# Side-chain swaps in a nanobody against a phage tail assembly chaperone

The target was the phage tail assembly chaperone protein (E, or 41 or 14) from Burkholderiales, or possibly one domain of it.

Target sequence: MTSTTPPTAATVEEATTPAPADNTIILDTPLQRGTTTIAEITLRKPSAGELRGLSLQRLHQADTDEILKLLPRITTPTLTPPECARLDPADLSEAGGHIISFLLKKAVRESVLQTA

Starting nanobody, numbered sequentially along the chain: EVQLLESGGGEVQPGGSLRLSCAASGFTVSDNFMSWYRQAPGKQREWVSYISDEGITGYAESVKGRFTISRDNAKNTLYLQMSSLRAEDTAVYYCAKILDIKYVFRYYEDYAVWGQGTLVTVKP

Backbone model:
Amino acid sequence: MTSTTPPTAATVEEATTPAPADNTIILDTPLQRGTTTIAEITLRKPSAGELRGLSLQRLHQADTDEILKLLPRITTPTLTPPECARLDPADLSEAGGHIISFLLKKAVRESVLQTA
Amino acid sequence: EVQLLESGGGEVQPGGSLRLSCAASGFTVSDNFMSWYRQAPGKQREWVSYISDEGITGYAESVKGRFTISRDNAKNTLYLQMSSLRAEDTAVYYCAKILDIKYVFRYYEDYAVWGQGTLVTVKP
């Protein structure tokens, strides 16, 4: 009775979705920074030093707190912690996937590219 | 040809248990990133659990501690042991071979090979 979740503009499903640039997330809910709209962010592979203080196990589990601690260190444009905390949950989930792909061995990541 | 066939679904009472199976052909389960998803009526397909080729496992918060993903290399089969089932676990459960790990947590149909699904119903 109390459900009121109108979708955003409906998209017609396409047979294929063009992949964004490697490790770029097109935000479902763009972030506002003053008059600037951040519509996409790019993630880079963290160095081992950038993982200090974080649990690899929690990152592999897509732990929200762990992902939120890492994102300000590896995003372009650099997101502040409050901005990360306001990300759409779907965008946060996609960021988690990119992060675990960085933590896995190279051979697993490359298998996706061979089906062209 | 890559194929996935889920089985083991059915009706259970709350608190009950089921084991889902996903028989794979055309590839080796233990060499791949494998995942379970579920889709409740009227909802989007959501991630449940994964197991990496190296054996690292992950679970969605809603199932952590109740569900266990595993595999049997001799049978080339992926499993999901479900316990302490609740009404909210009612869904069609899908096995998936993940083609792009970046998209494991957010459902994208094109980045996995999917099975046909098996229905789990937890009756009140």
């Amino acid at each position: 009775m109390t459900s009121t979740t109108p979708p955003t503009a409906a998209t017609v499903e396409e047979a294929t979705t063009p992949a964004p640039a490697d490790n770029t997330i097109i935000l479902d809910t763009p972030l506002q920074r003053g008059t600037t709209t951040i519509a996409e962010i790019t993630l880079r592979k963290p160095s081992a030093g950038e993982l200090r203080g974080l649990s690899l196990q929690r990152l592999h589990q897509a732990d929200t707190d762990e992902i939120l601690k890492l994102l300000p260190r590896i995003t372009t444009p650099t997101l502040t912690p409050p901005e990360c905390a306001r990300l759409d949950p779907a965008d946060l989930s996609e960021a988690g996937g990119h992060i675990i792909s960085f933590l896995l061995k190279k051979a697993v990541r490359e298998s996706v590219l061979q089906t062209a | 040809e890559v194929q996935l066939l889920e089985s083991g679904g059915g009706e259970v009472q709350p608190g009950g248990s089921l084991r889902l199976s996903c028989a794979a052909s055309g590839f080796t389960v233990s060499d791949n990133f494998m995942s379970w998803y579920r889709q409740a009526p009227g909802k989007q397909r959501e991630w449940v659990s994964y197991i990496s080729d190296e054996g690292i496992t992950g679970y969605a918060e809603s199932v952590k501690g109740r569900f266990t993903i595993s595999r049997d290399n001799a049978k080339n089969t992926l499993y999901l042991q479900m316990s302490s089932l609740r009404a909210e676990d009612t869904a069609v459960y899908y096995c998936a071979k993940i083609l792009d790990i970046k998209y494991v947590f957010r459902y994208y149909e094109d980045y996995a090979v999917w099975g046909q699904g098996t229905l789990v119903t937890v009756k009140p």

Nothing was measured in a laboratory: structures and outcomes alike were computed predictions.

## Step 1: D100W and K102N

Both swaps fell in the binder's CDR3 loop. Asp100 had no steady partner, while Lys102 formed a salt bridge with target Asp22 and lay against target His98. With these swaps, the predicted interaction was severely undermined. The variant could not be placed reliably, perhaps because the charge pair was gone, and the starting design remained the baseline.

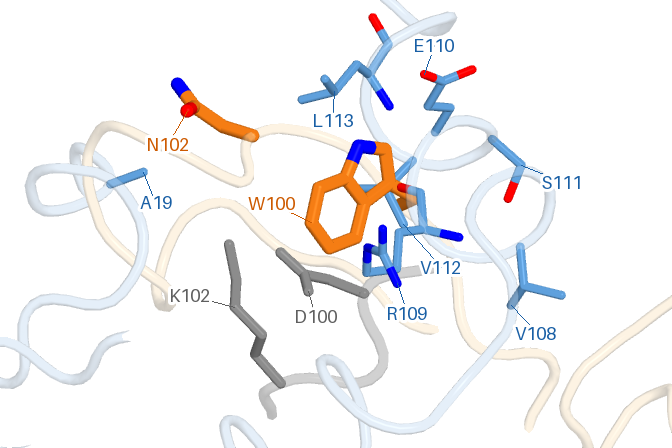
D100W and K102N overlaid on the baseline pose near target Val108 to Leu113, with old side chains gray, new ones orange and target residues blue. Dashes in these pictures mark polar contacts in a single prediction; the text counts only contacts that most of the models share.

## Step 2: Y103N and R106F

In CDR3, Tyr103 rested on target Glu94, and Arg106 formed salt bridges with target Asp28, Asp91 and Glu94. The predicted change in binding was a large decrease. No dependable pose emerged. Phenylalanine plausibly suited the acidic patch poorly, though losing the tyrosine ring may also have mattered.

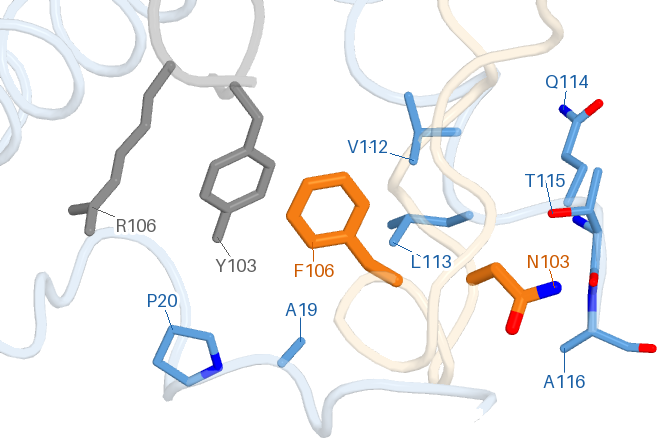
Y103N and R106F overlaid on the baseline pose, with target Ala19, Pro20 and Val112 to Ala116.

## Step 3: Y59L and I101F

Tyr59 in CDR2 only grazed target Gln61, whereas Ile101 in CDR3 sat against target Ile100 and Ser101. Introducing the swaps decreased predicted affinity. The binding geometry became uncertain, possibly because a rigid ring fitted that helical surface less well than a branched chain.

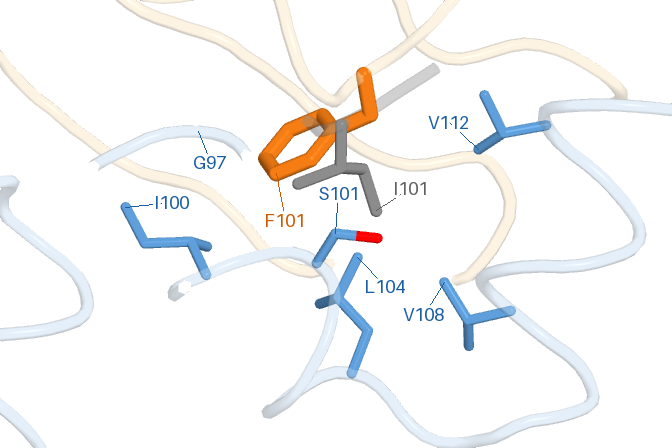
I101F among target Gly97, Ile100, Ser101 and Leu104.

## Step 4: I56S and I101S

Serines replaced CDR2's Ile56, which brushed target His60, and CDR3's Ile101, which touched target Ile100 and Ser101. The pair was predicted to be strongly unfavorable. No clear placement remained, suggesting that small polar groups could not supply the lost nonpolar surface.

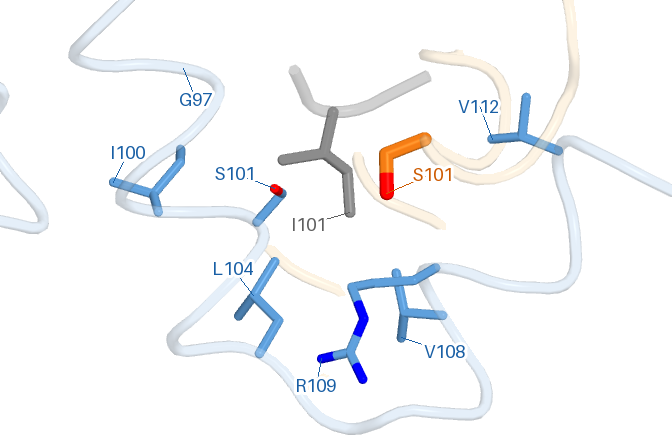
I101S overlaid on the baseline pose beside target Ile100, Ser101 and Leu104.

## Step 5: Y103L and F105T

Binder Tyr103 touched target Glu94, and nearby Phe105 covered target Ala62, Gly96, Gly97 and Ile100. Set against the baseline, the variant's modelled binding was far inferior. Its pose was unresolved. Glycines leave room on a helix for a flat ring, a space threonine probably could not fill, although either swap could have contributed.

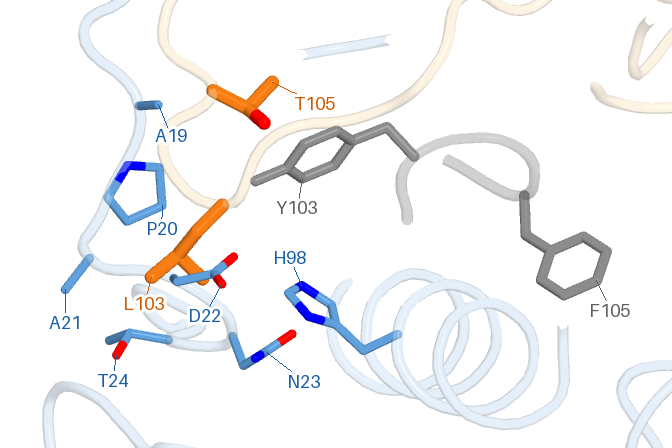
Y103L and F105T overlaid on the baseline pose, with target Ala19 to Thr24 and His98.

## Step 6: Y59M and K102Y

Binder Tyr59 scarcely reached target Gln61, while binder Lys102 engaged target Asp22 and His98. Owing to the swaps, the predicted interaction was weakened. The new contacts could not be established, but removal of the positive charge was again a possible cause.

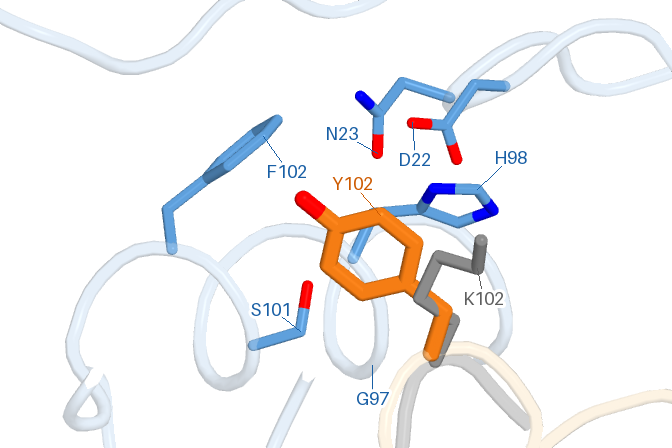
K102Y overlaid on the baseline pose near target Asp22, Asn23 and His98.

## Step 7: Y50K and I101Y

Tyr50 in CDR2 and Ile101 in CDR3 both leaned on target Ile100. Computed binding showed a large decrease. The variant found no convincing position. A charge beside a nonpolar residue, an oversized ring at position 101, or both may have been responsible.

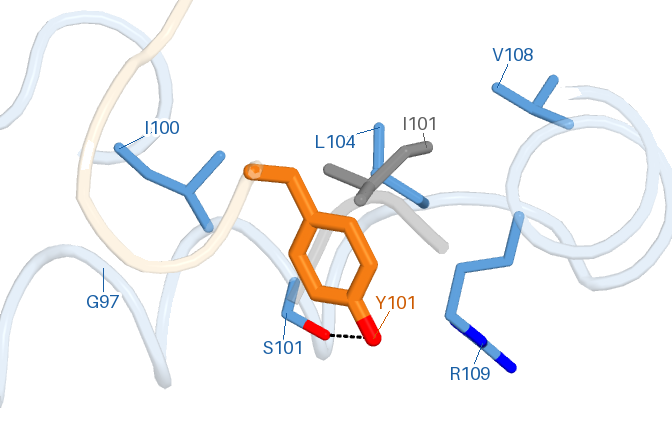
I101Y with target Ile100, Ser101, Leu104 and Val108.

## Step 8: D53S and K102R

Asp53 in CDR2 lightly touched target Val108, and binder Lys102 paired with target Asp22 while resting on His98. Introducing these swaps greatly increased predicted affinity, and the variant became the baseline.

The pose shifted. Ser53 still only brushed Val108, while Arg102 lay against target His98 and Leu113 without the salt bridge. Binder Phe33 gained target Val108 and Val112, and binder Leu99 gained target Gln114. Arginine's broad, flat end may have helped recruit the target's C-terminal stretch, but its effect was not separated from that of removing Asp53's charge.

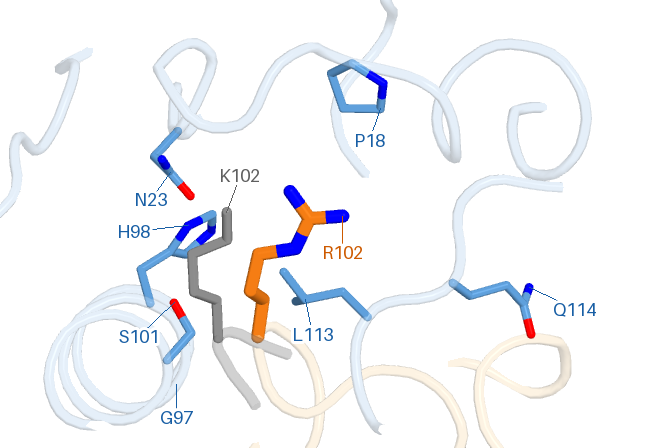
K102R with target Asn23, His98, Ser101 and Leu113.

## Step 9: Y50D and I101E

Binder Tyr50 now hydrogen-bonded to the backbone of target His60 besides touching Ile100. Binder Ile101 met target Ser101 and Val112, with a backbone-to-backbone hydrogen bond to the latter. The swaps were predicted to be highly unfavorable. No trustworthy pose resulted, plausibly because burying carboxylates against nonpolar groups is costly.

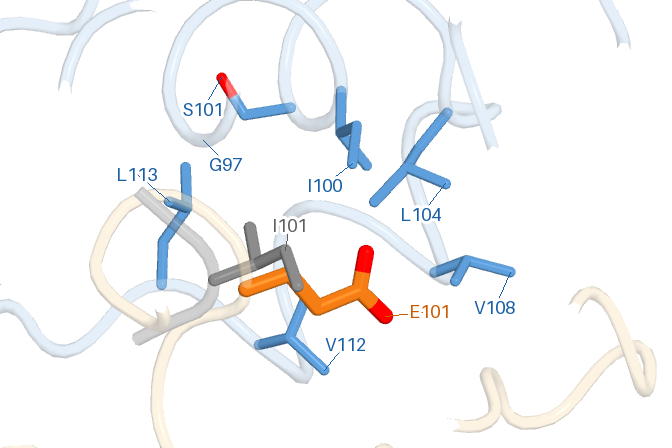
I101E overlaid on the baseline pose among target Ile100, Ser101, Leu104 and Val112.

## Step 10: Y50N and R102M

This step replaced binder Tyr50, the partner of target His60 and Ile100, and binder Arg102, which spanned target His98 and Leu113. Compared with the baseline, predicted binding was much poorer. The placement was uncertain. Methionine offers length without charge or hydrogen-bond donors, which may explain part of the loss.

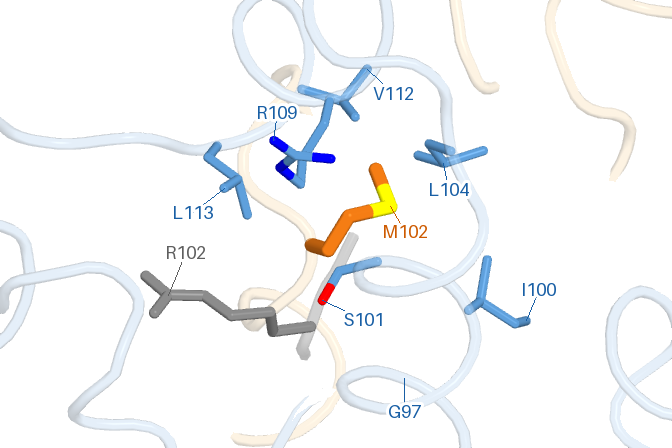
R102M overlaid on the baseline pose near target Gly97, Ser101 and Leu113.

## Step 11: Y59T and I101N

Binder Tyr59 had no lasting contact, while binder Ile101 held target Ser101 and Val112. The swaps undermined the predicted interaction.

In a shifted pose, Thr59 made a backbone hydrogen bond with target Gln61, and Asn101 hydrogen-bonded to target Ser101 but let go of Val112. Binder Leu99 and Asp100 lost target Gln114. The added polar bonds apparently did not repay the looser hold on the C-terminal stretch.

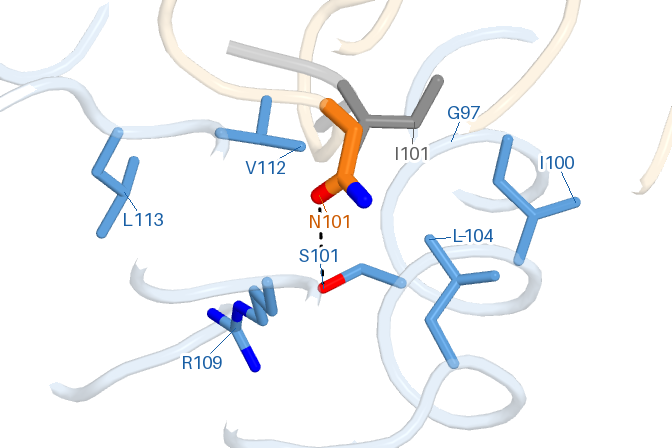
I101N with target Ser101, Leu104, Val112 and Leu113.

## Step 12: D100V and Y111N

Binder Asp100 lay against target Leu113 and Gln114, hydrogen-bonding to the latter's backbone, and CDR3's Tyr111 skimmed Gln114. The predicted change in binding was a steep decrease. No reliable arrangement appeared. Valine's side chain cannot accept a hydrogen bond, which offered one likely reason.

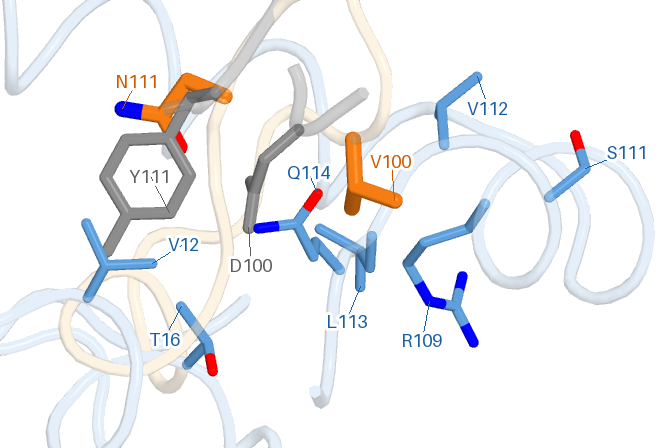
D100V and Y111N overlaid on the baseline pose beside target Ser111 to Gln114.

## Step 13: I101T and Y108T

Binder Ile101 contacted target Ser101 and Val112, while CDR3's Tyr108 touched target Thr5 and hydrogen-bonded to Glu94. Introducing the threonines sharply decreased expected affinity.

The pose moved, and Thr101 bonded to target Ser101 and touched Leu104, while Thr108 had no steady partner. Binder Phe33, Leu99 and Asp100 lost contacts with target Val112, Gln114 and Leu113, respectively. As in step 11, a polar residue at 101 seemed to loosen the C-terminal stretch, and losing Tyr108 may have added to the cost.

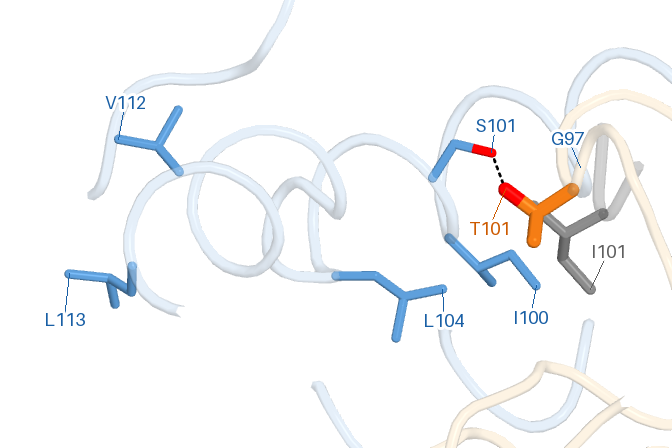
I101T with target Ile100, Ser101, Leu104 and Val112.

## Step 14: R106N and Y111K

Binder Arg106 formed salt bridges with target Asp28 and Glu94 and rested on Ala90, while binder Tyr111 hardly met target Gln114. The pair was predicted to be favorable and was carried into the baseline.

Asn106 hydrogen-bonded to Glu94 and the backbone of Ala90, Lys111 hydrogen-bonded to Gln114, and binder Tyr108 settled against Glu94. Exposed salt bridges often contribute little, so a short amide may have served as well here, though the gain could have come from either swap.

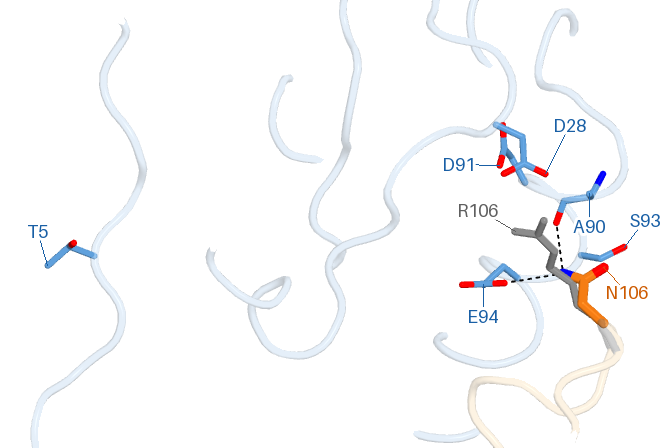
R106N with target Asp28, Ala90, Asp91 and Glu94.

## Step 15: F33Y and D100Q

Phe33 in CDR1 nestled among target Leu104, Val108 and Val112, and binder Asp100 held target Leu113 and Gln114. Against the new baseline, the variant's computed binding was far inferior. Its pose was indeterminate. A hydroxyl may have been unwelcome in the nonpolar cluster, or the longer glutamine may have missed the bond to Gln114's backbone.

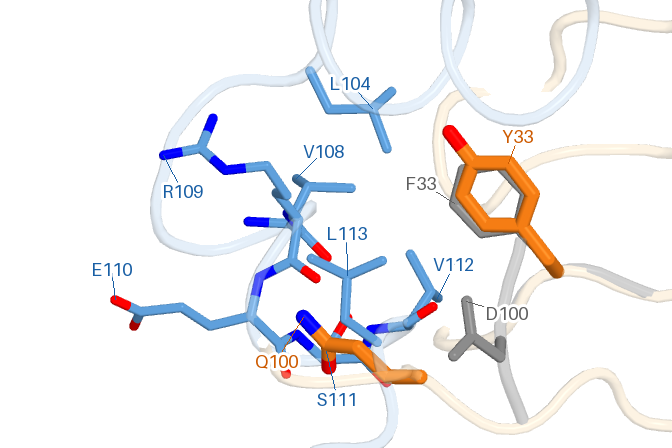
F33Y and D100Q overlaid on the baseline pose near target Leu104, Val108, Val112 and Leu113.

## Step 16: D100L and R102S

Binder Asp100 bonded to the backbone of target Gln114. Binder Arg102 touched target His98 and Leu113 and, in this baseline, formed a salt bridge with Asp22. With both replaced, the predicted interaction was greatly weakened. No credible placement remained, possibly because both residues had helped secure the region around Leu113.

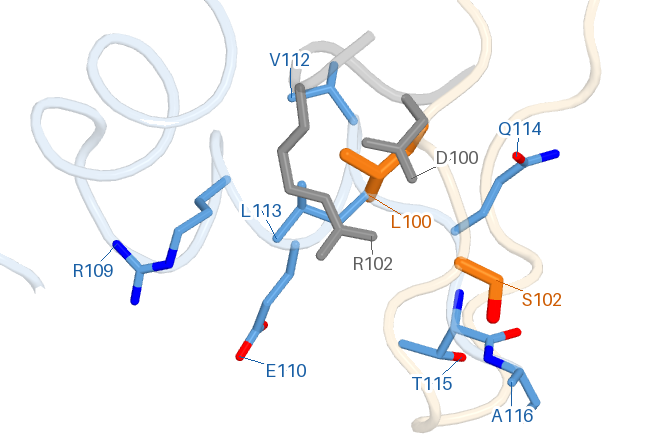
D100L and R102S overlaid on the baseline pose beside target Val112 to Ala116.

## Step 17: Y50T and Y103H

Binder Tyr50 engaged target His60 and Ile100, and binder Tyr103 lay on target Glu94. Predicted binding showed essentially no change, and the baseline was kept.

Thr50 made no steady contact, but His103 hydrogen-bonded to Glu94, and binder Arg102 gained a bond to the backbone of target Asp22. Either Tyr50 mattered less than its contacts implied, or the new bonds offset its loss.

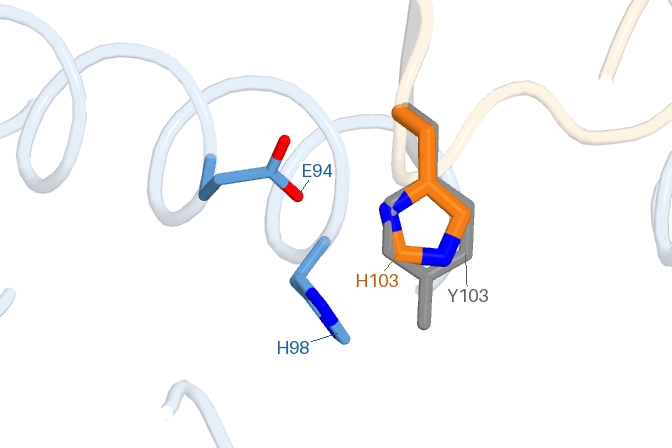
Y103H with target Glu94 and His98.

## Step 18: L99K and N106G

In CDR3, Leu99 rested on target Gln114, and Asn106 bonded to target Ala90 and Glu94. Introducing the swaps greatly decreased predicted affinity.

Lys99 still lay against Gln114, but Gly106 had no stable partner, and binder Tyr108 no longer pressed on Glu94. The missing amide and glycine's flexibility were plausible causes, although a penalty from the new charge could not be excluded.

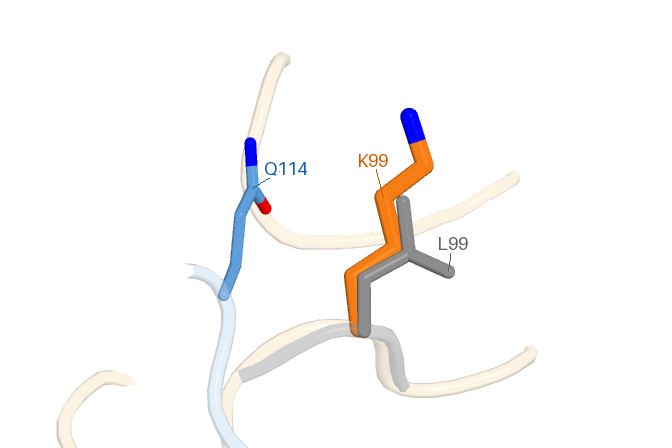
L99K beside target Gln114.

## The design carrying D53S, K102R, R106N and Y111K

The best design overall came from step 14 and was predicted to bind far better than the starting nanobody.

Final sequence: EVQLLESGGGEVQPGGSLRLSCAASGFTVSDNFMSWYRQAPGKQREWVSYISSEGITGYAESVKGRFTISRDNAKNTLYLQMSSLRAEDTAVYYCAKILDIRYVFNYYEDKAVWGQGTLVTVKP

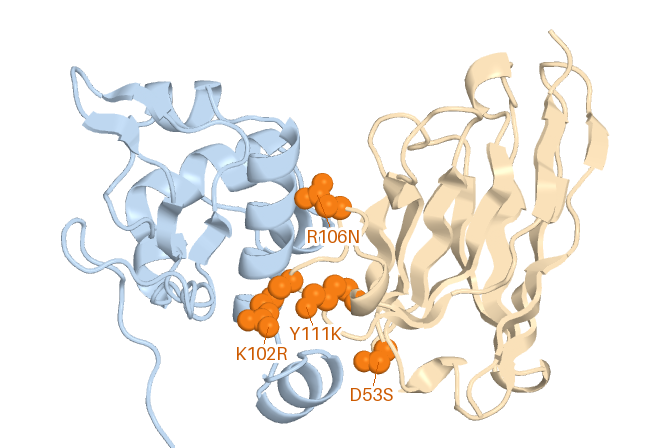
The whole final complex, with the target pale blue, the binder pale orange and the side chains changed by D53S, K102R, R106N and Y111K as orange spheres.

## What this target wants from a binder

The predictions favored a CDR3 that lay along the target's helical surface from Ala90 to Ser101 while also holding Val112 to Gln114. Because swaps always came in pairs, the preference at each position is an inference.

At the nonpolar center, they favored binder Phe105 over the target's glycines, a branched hydrophobic Ile101 against target Ser101 and Val112, and CDR1's Phe33 among target Leu104, Val108 and Val112. Around it, they favored well-placed polar groups on the binder: Asp100 bonding to the backbone of target Gln114, Lys111 reaching the same residue, a positive Arg102 between target Asp22, His98 and Leu113, and Asn106 and Tyr108 bonding to target Glu94. Binder positions 50 and 103 showed some latitude, accepting threonine and histidine together.

The predictions disfavored every variant that put an aromatic, polar or acidic residue at binder position 101, removed the positive charge at 102, or replaced Asp100. Pairs that shrank Phe105 or Tyr108, added a hydroxyl to Phe33, or put phenylalanine or glycine at 106 also fared poorly. New hydrogen bonds did not improve modelled binding when they came at the expense of the hold on the target's C-terminal stretch.